Biochemist: What are the two sequences?

Structural biologist: The target is the bacterial CRISPR system Cms protein Csm2: MNQSGKKEYYSSGGRGGHGYKQGSGMGAQDREDSWSRRRGEELKDLSKIDAAKIVEISDDVGKRLKEADLKINQIRRFLDEVRQIESDLKRGRFNPDRIILLRPKLAYAVGRQPKVKDLMNVLDPALQSGAKSEENFNKLLRLIEGIVAYHRYYGGSN

The starting design is an 88-residue minibinder: SEEEIKEEFEEAMEKAEEMMFSEYEQVRKKLEKKLERLRKSGGGDGEAVEKVERRMEKKRELYERTLEEMEEQFEEELEEELEEEEEQ

The two are predicted to dock like this:
């Protein structure tokens, strides 16, 4: 149980969020023109994306994540939450805030496993667009399911 | 080492918390602007004001619960990693 004092204790234990100085030693920083950022840009407005494009992107991303040796277990909690949101939608409960809140959960996974960064670059714009309507969320769901399916198709492990 | 593990966990959680707080701040500001407009239109729409206020409270509660869930995950995973380090 986190009381405000305990929350502040370990929330403030880092040095993050305060200095946005350019660090010369940040060689592991994400590249602005990476393949994953370009795919993310294609997903900024899911209302304009058809099924063929979803399959194309899912195929490409799944293959690349397998090539990077991402294991599905490294994003298990993220996937579990996505499934819970889908379950709620099927029961008539659509809450866009839960979709937006997948973003910090995915960011935490990146901090624990840098291999997840490319997936976050792809999905972050799609999560924001997917929260805008049930139709967009269904497209987001197909994209995520496709990425996992193609990852396995190309020989990726759990 | 134990210190390196703790620092990695804390940095990951801090970045995620920053993103969560940024999202909440955007939502809060939009709803407060909506409240301001509704109150300036003469205050004759008390039901609309109450509806926005309920939305703000529900969003605050959701973000707080989500933060608690992430902090619980953080604590569980850190404890497991430290125990594994001791066994190595």

The structures and the direction of every binding change come from computation, with no measurement to confirm them.

Biochemist: Where does the binder sit?

Structural biologist: Two of its helices cover a mostly helical patch of the target, where Ile100, Leu101, Pro104 and Tyr108 offer nonpolar surface, bordered by charged residues including Arg77, Asp97, Arg103, Lys105 and Arg112.

Biochemist: What happens with F9V, A12Y, E14F and E17R, in the first helix?

Structural biologist: Together they are expected to hurt binding badly. Val9 loses the contact Phe9 made with the target's Arg112. Ala12 nestled against the target's Tyr108, Gly111 and Arg112, whereas Tyr12 keeps only Gly111, and the binder shifts. Positions 14 and 17 lose only faint contacts. Crowding at 12 is plausible, though untested alone.

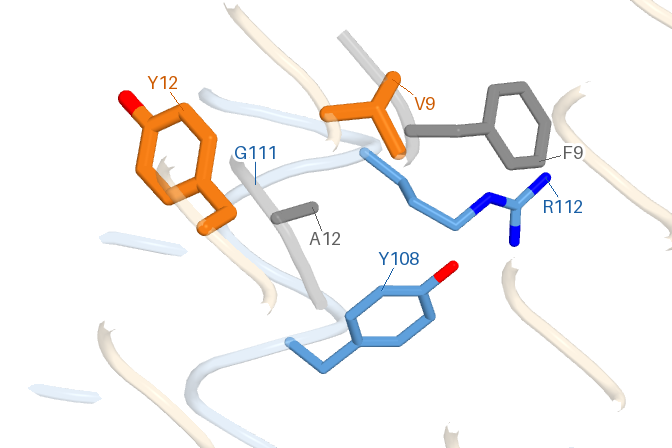
A12Y and F9V near the target's Tyr108, Gly111 and Arg112, with old side chains gray, new ones orange and target residues blue. The close-ups each come from a single predicted structure, whose polar contacts are dashed; the text counts only contacts that most of the models share.

Biochemist: And F9L alone?

Structural biologist: It ranks about level with the start, which remains the running best. Leucine rests against the target's Arg112 as phenylalanine did, so that contact apparently needs no aromatic ring.

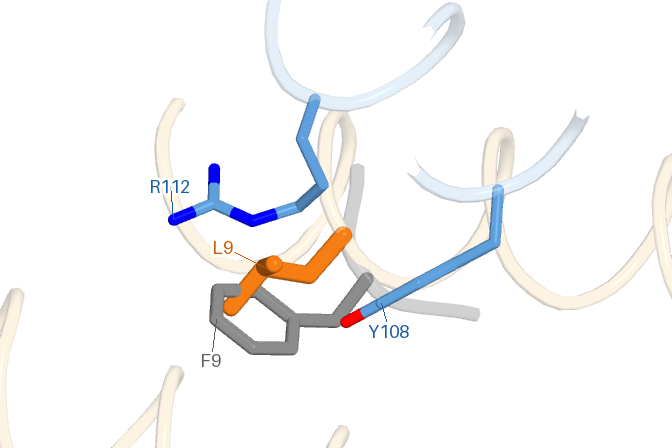
F9L beside the target's Tyr108 and Arg112.

Biochemist: What about E77Q, in the second helix?

Structural biologist: It is predicted to diminish binding. The amide keeps Glu77's hydrogen bond to the target's Tyr108 but cannot form its salt bridge with the target's Arg77, and the pose moves. That suggests negative charge is useful here.

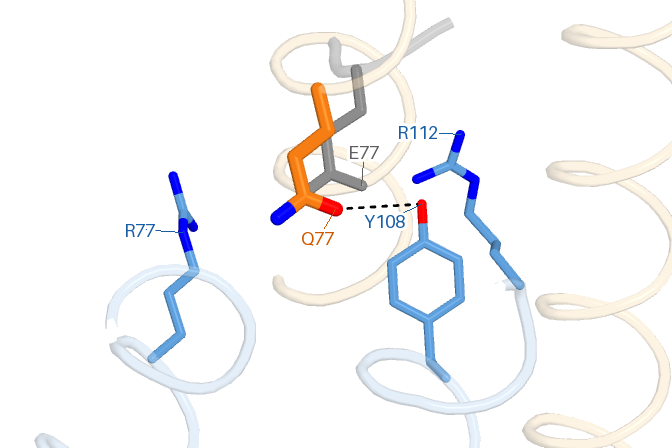
E77Q with the target's Arg77, Tyr108 and Arg112.

Biochemist: How do E18M, E23Q, E71D and E77F fare?

Structural biologist: This variant ranks far lower. Positions 23 and 77 give up salt bridges to the target's Arg103 and Arg77, though Phe77 lies against Arg77 and Tyr108. Met18 loses a hydrogen bond to the backbone of the target's Gly17, while Asp71 hardly reaches the target. The binder shifts, and no single substitution can be blamed.

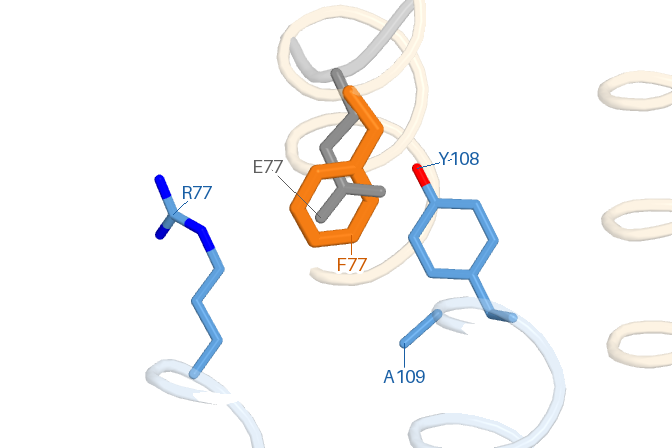
E77F near the target's Arg77 and Tyr108, with the old binder overlaid on the new pose.

Biochemist: What does E10L do?

Structural biologist: Predicted affinity is essentially unchanged. Glu10 had no steady partner, while leucine meets Tyr9, Tyr10 and Gly13 near the target's N-terminus. That glycine-rich stretch may be too flexible to reward added contact.

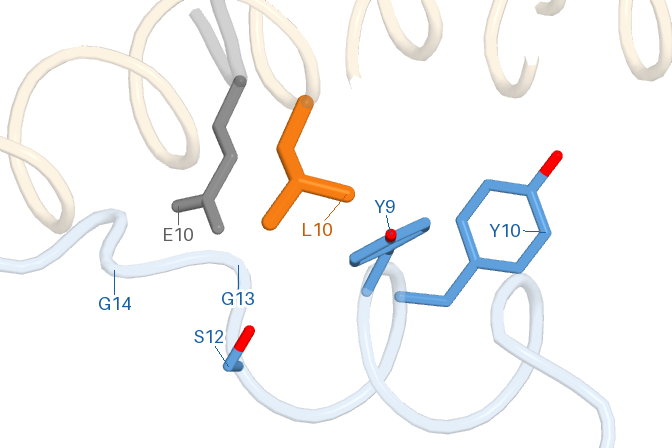
E10L beside the target's Tyr9, Tyr10 and Gly13.

Biochemist: And F9H, Y63N, E71K and E76P?

Structural biologist: They are expected to reduce affinity. In a shifted pose, His9 trades the target's Arg112 for a hydrogen bond to Tyr108, Asn63 largely withdraws from Leu101, and Pro76 loses the salt bridge to Arg77. Position 71 stays uninvolved. Proline may also distort the binder's second helix.

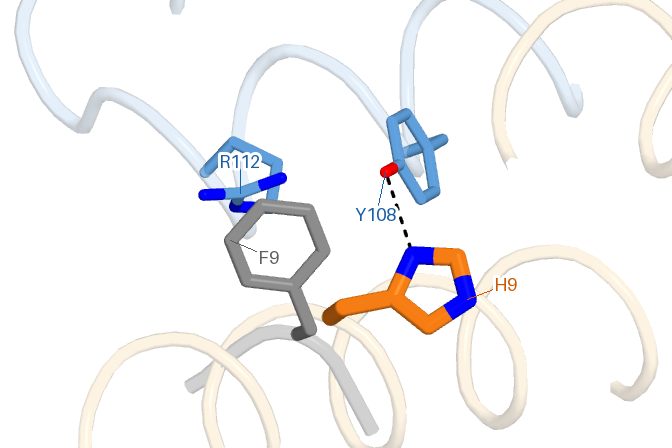
F9H with the target's Tyr108 and Arg112.

Biochemist: What comes of E17Q, K59I, L62F and Y63G?

Structural biologist: The set is predicted to diminish binding sharply. The binder's Leu62, Tyr63 and Thr66 covered the target's Leu101; now Phe62 and Gly63 only graze it and Thr66 lets go as the pose changes. Ile59 cannot form a salt bridge with the target's Asp97, though the binder's Arg55 does. Gln17 has no steady partner. Uncovering Leu101 seems the likeliest cost.

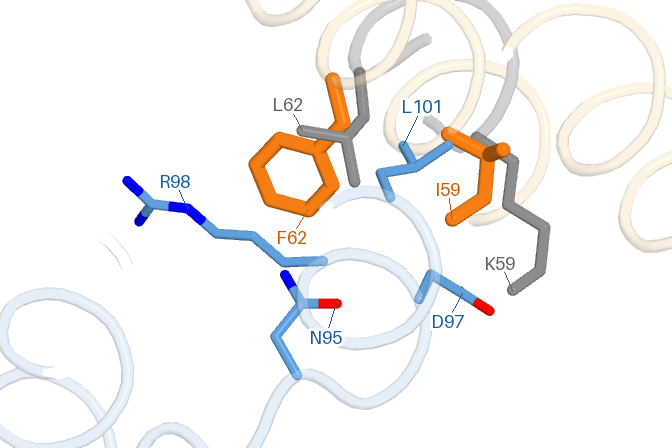
L62F and K59I near the target's Asp97, Arg98 and Leu101.

Biochemist: How about F74Y, E75V, E77Y and E81Q?

Structural biologist: They rank much lower. Tyr77 loses the glutamate's bonds to the target's Arg77 and Tyr108, and the binder's Ala12 leaves its niche as the pose shifts. A new backbone hydrogen bond from position 74 to Tyr108 apparently cannot compensate. Val75 and Gln81 make no lasting contact.

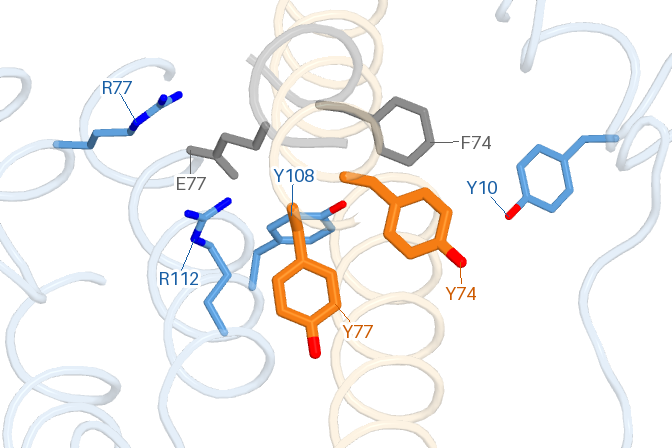
E77Y and F74Y among the target's Arg77, Tyr108 and Arg112.

Biochemist: And E75S?

Structural biologist: It is expected neither to help nor to hurt. Neither side chain engages the target steadily. The binder's Glu77 does lose its salt bridge to the target's Arg77, so that bridge alone may not explain the E77Q result.

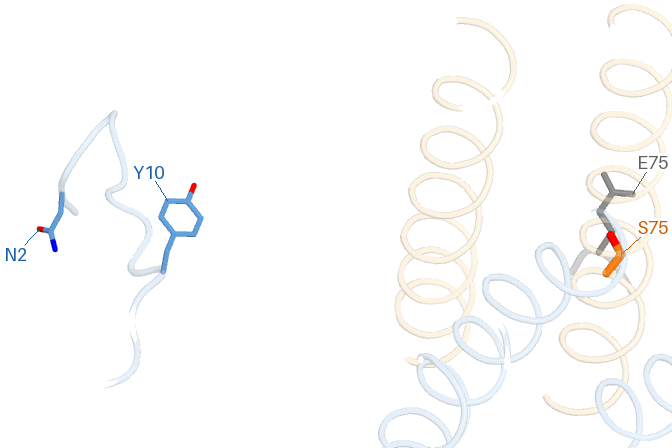
E75S with the target's Asn2 and Tyr10.

Biochemist: What about E7A, M19E, F21L and E76D?

Structural biologist: Expected affinity falls steeply. Met19 lay against the target's Arg103, Pro104, Ala107 and Met120; glutamate abandons that largely nonpolar seat and puts its charge near the target's Asp124, probably causing repulsion. The shorter Asp76 scarcely reaches the target's Arg77, which could add to the cost. Positions 7 and 21 remain unengaged.

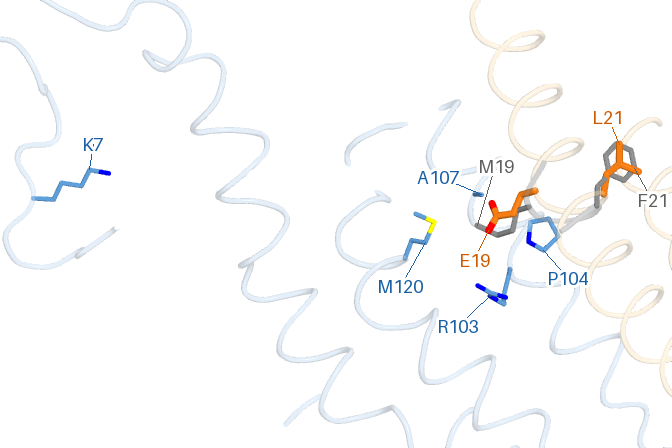
M19E and F21L with the target's Arg103, Pro104, Ala107 and Met120.

Biochemist: What do E8R, E23L, F74N and E77D give?

Structural biologist: They are predicted to boost binding, and this variant becomes the running best. In a shifted pose, Asp77 forms salt bridges with the target's Arg76, Arg77 and Arg112. Asn74 hydrogen-bonds to Tyr108, which Phe74 only brushed, and Arg8 bonds to Arg112's backbone. Leu23 loses the bridge to the target's Arg103 but keeps Ile100 and adds Pro104. Aspartate plausibly suits the arginine cluster, but the credit belongs to the set.

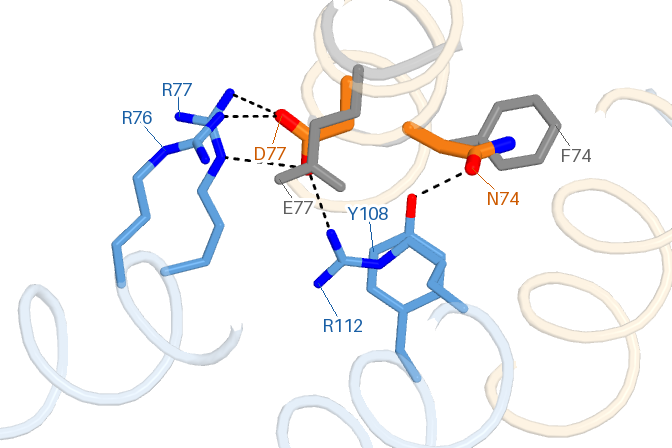
E77D and F74N with the target's Arg76, Arg77, Tyr108 and Arg112, the old binder overlaid on the new pose.

Biochemist: On that background, what does R8K do?

Structural biologist: The ranking hardly moves, so Arg8 stays. Lysine loses the hydrogen bond to the backbone of the target's Arg112 and merely skims Gly111, suggesting that bond is dispensable.

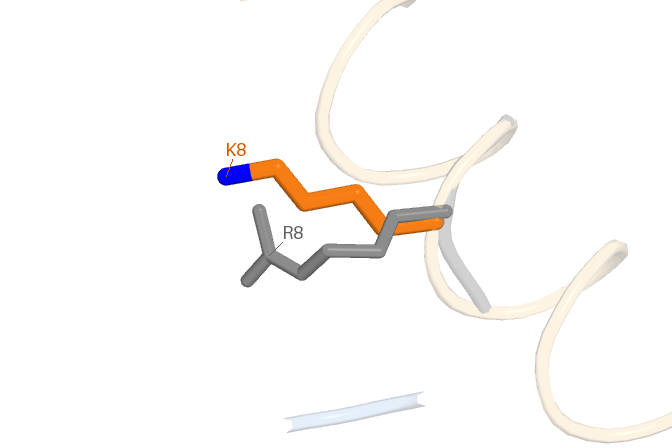
R8K, with the old binder overlaid on the new pose and no target residue close enough to draw.

Biochemist: And F9L in this setting?

Structural biologist: Here it is expected to enhance affinity, and it joins the running best. Leu9 still meets the target's Arg112, so the differences lie nearby. The binder's Asp77 gains a hydrogen bond to Tyr108 and rests against Arg112, and the binder's Glu81 forms a salt bridge with that arginine, although bridges to the target's Arg76 disappear. Perhaps the smaller side chain lets Arg112 settle among the acids. Since F9L was neutral earlier, its value seems to depend on its neighbors.

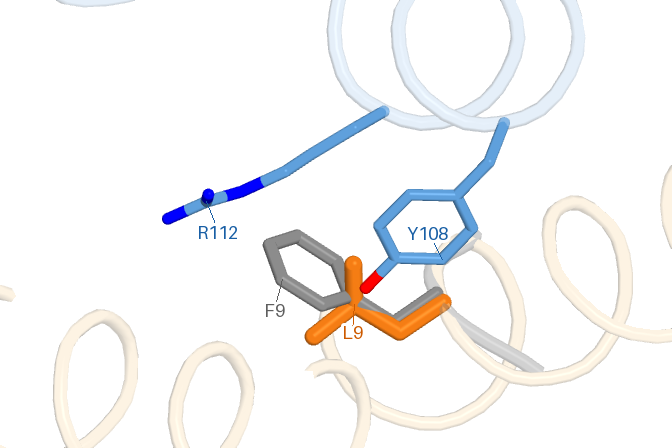
F9L next to the target's Tyr108 and Arg112.

Biochemist: What happens with A12V, M20S, N74Q and E76R?

Structural biologist: That variant ranks lower, and its pose shifts. Val12 keeps alanine's contacts, but Ser20 leaves the target's Leu101 while gaining a hydrogen bond to Tyr10. Gln74 loses the hydrogen bond to the target's Tyr108, and the binder's new Arg76 cannot pair with the target's Arg77. Any of these losses could contribute.

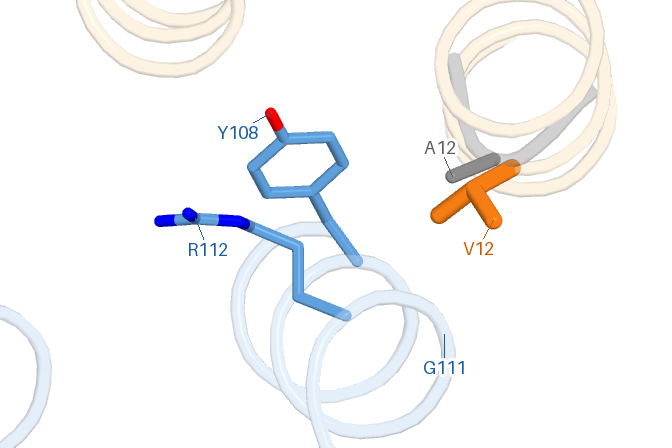
A12V against the target's Tyr108, Gly111 and Arg112, with the old binder overlaid on the new pose.

Biochemist: What about K59V?

Structural biologist: Binding is predicted to stay much the same, and Lys59 is retained. Valine gives up the salt bridge to the target's Asp97, but the binder's Arg55 takes it over, which may cushion the loss.

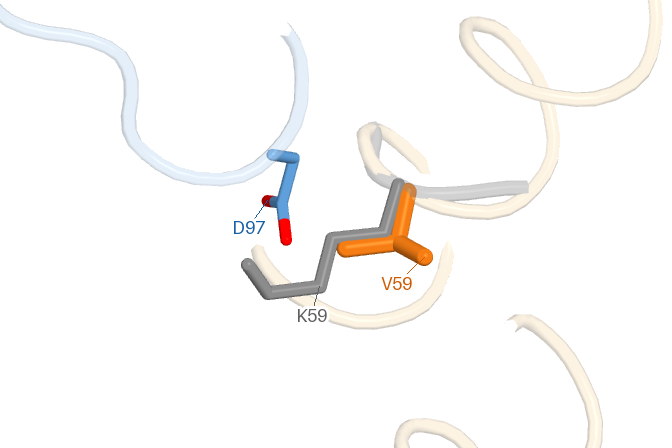
K59V beside the target's Asp97, with the old binder overlaid on the new pose.

Biochemist: And K30R?

Structural biologist: It ranks about the same and is not kept. Both side chains are positive, and neither has a steady partner on the target.

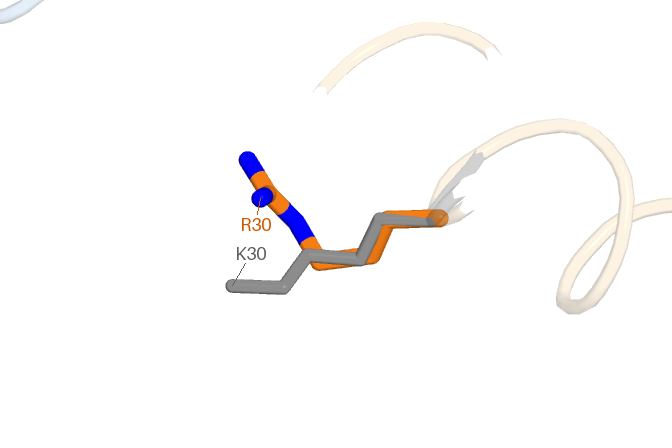
K30R, with no target residue near enough to draw.

Biochemist: Which design comes out best overall?

Structural biologist: The one carrying E8R, F9L, E23L, F74N and E77D, which ranks far higher than the start and has a confidently predicted interface: SEEEIKERLEEAMEKAEEMMFSLYEQVRKKLEKKLERLRKSGGGDGEAVEKVERRMEKKRELYERTLEEMEEQNEEDLEEELEEEEEQ

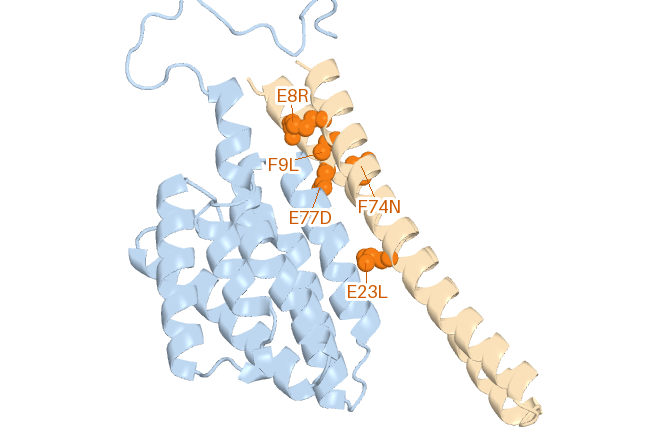
The final complex, with the target pale blue, the binder pale orange and side chains that differ from the start as orange spheres.

Biochemist: So what does this target want from a binder?

Structural biologist: The predictions favor nonpolar cover with an acidic edge. The binder's Met19, Met20, Leu23, Leu62, Tyr63 and Thr66 cover the target's surface around Ile100, Leu101, Pro104 and Ala107. Small residues at binder positions 12 and 16, with Met13 and the hydrogen-bonding Asn74, accommodate the target's Tyr108. Acids at binder positions 76, 77, 80 and 81 face the target's Arg77 and Arg112, with Leu9 preferred to phenylalanine in that setting. Positions 8, 10, 30, 59 and 75 tolerate the single substitutions tried.

The predictions argue against neutralizing binder position 77. Less certainly, because these changes came in groups, they also disfavor a bulky ring at 12, an acid at 19, losing Glu76, and uncovering the target's Leu101.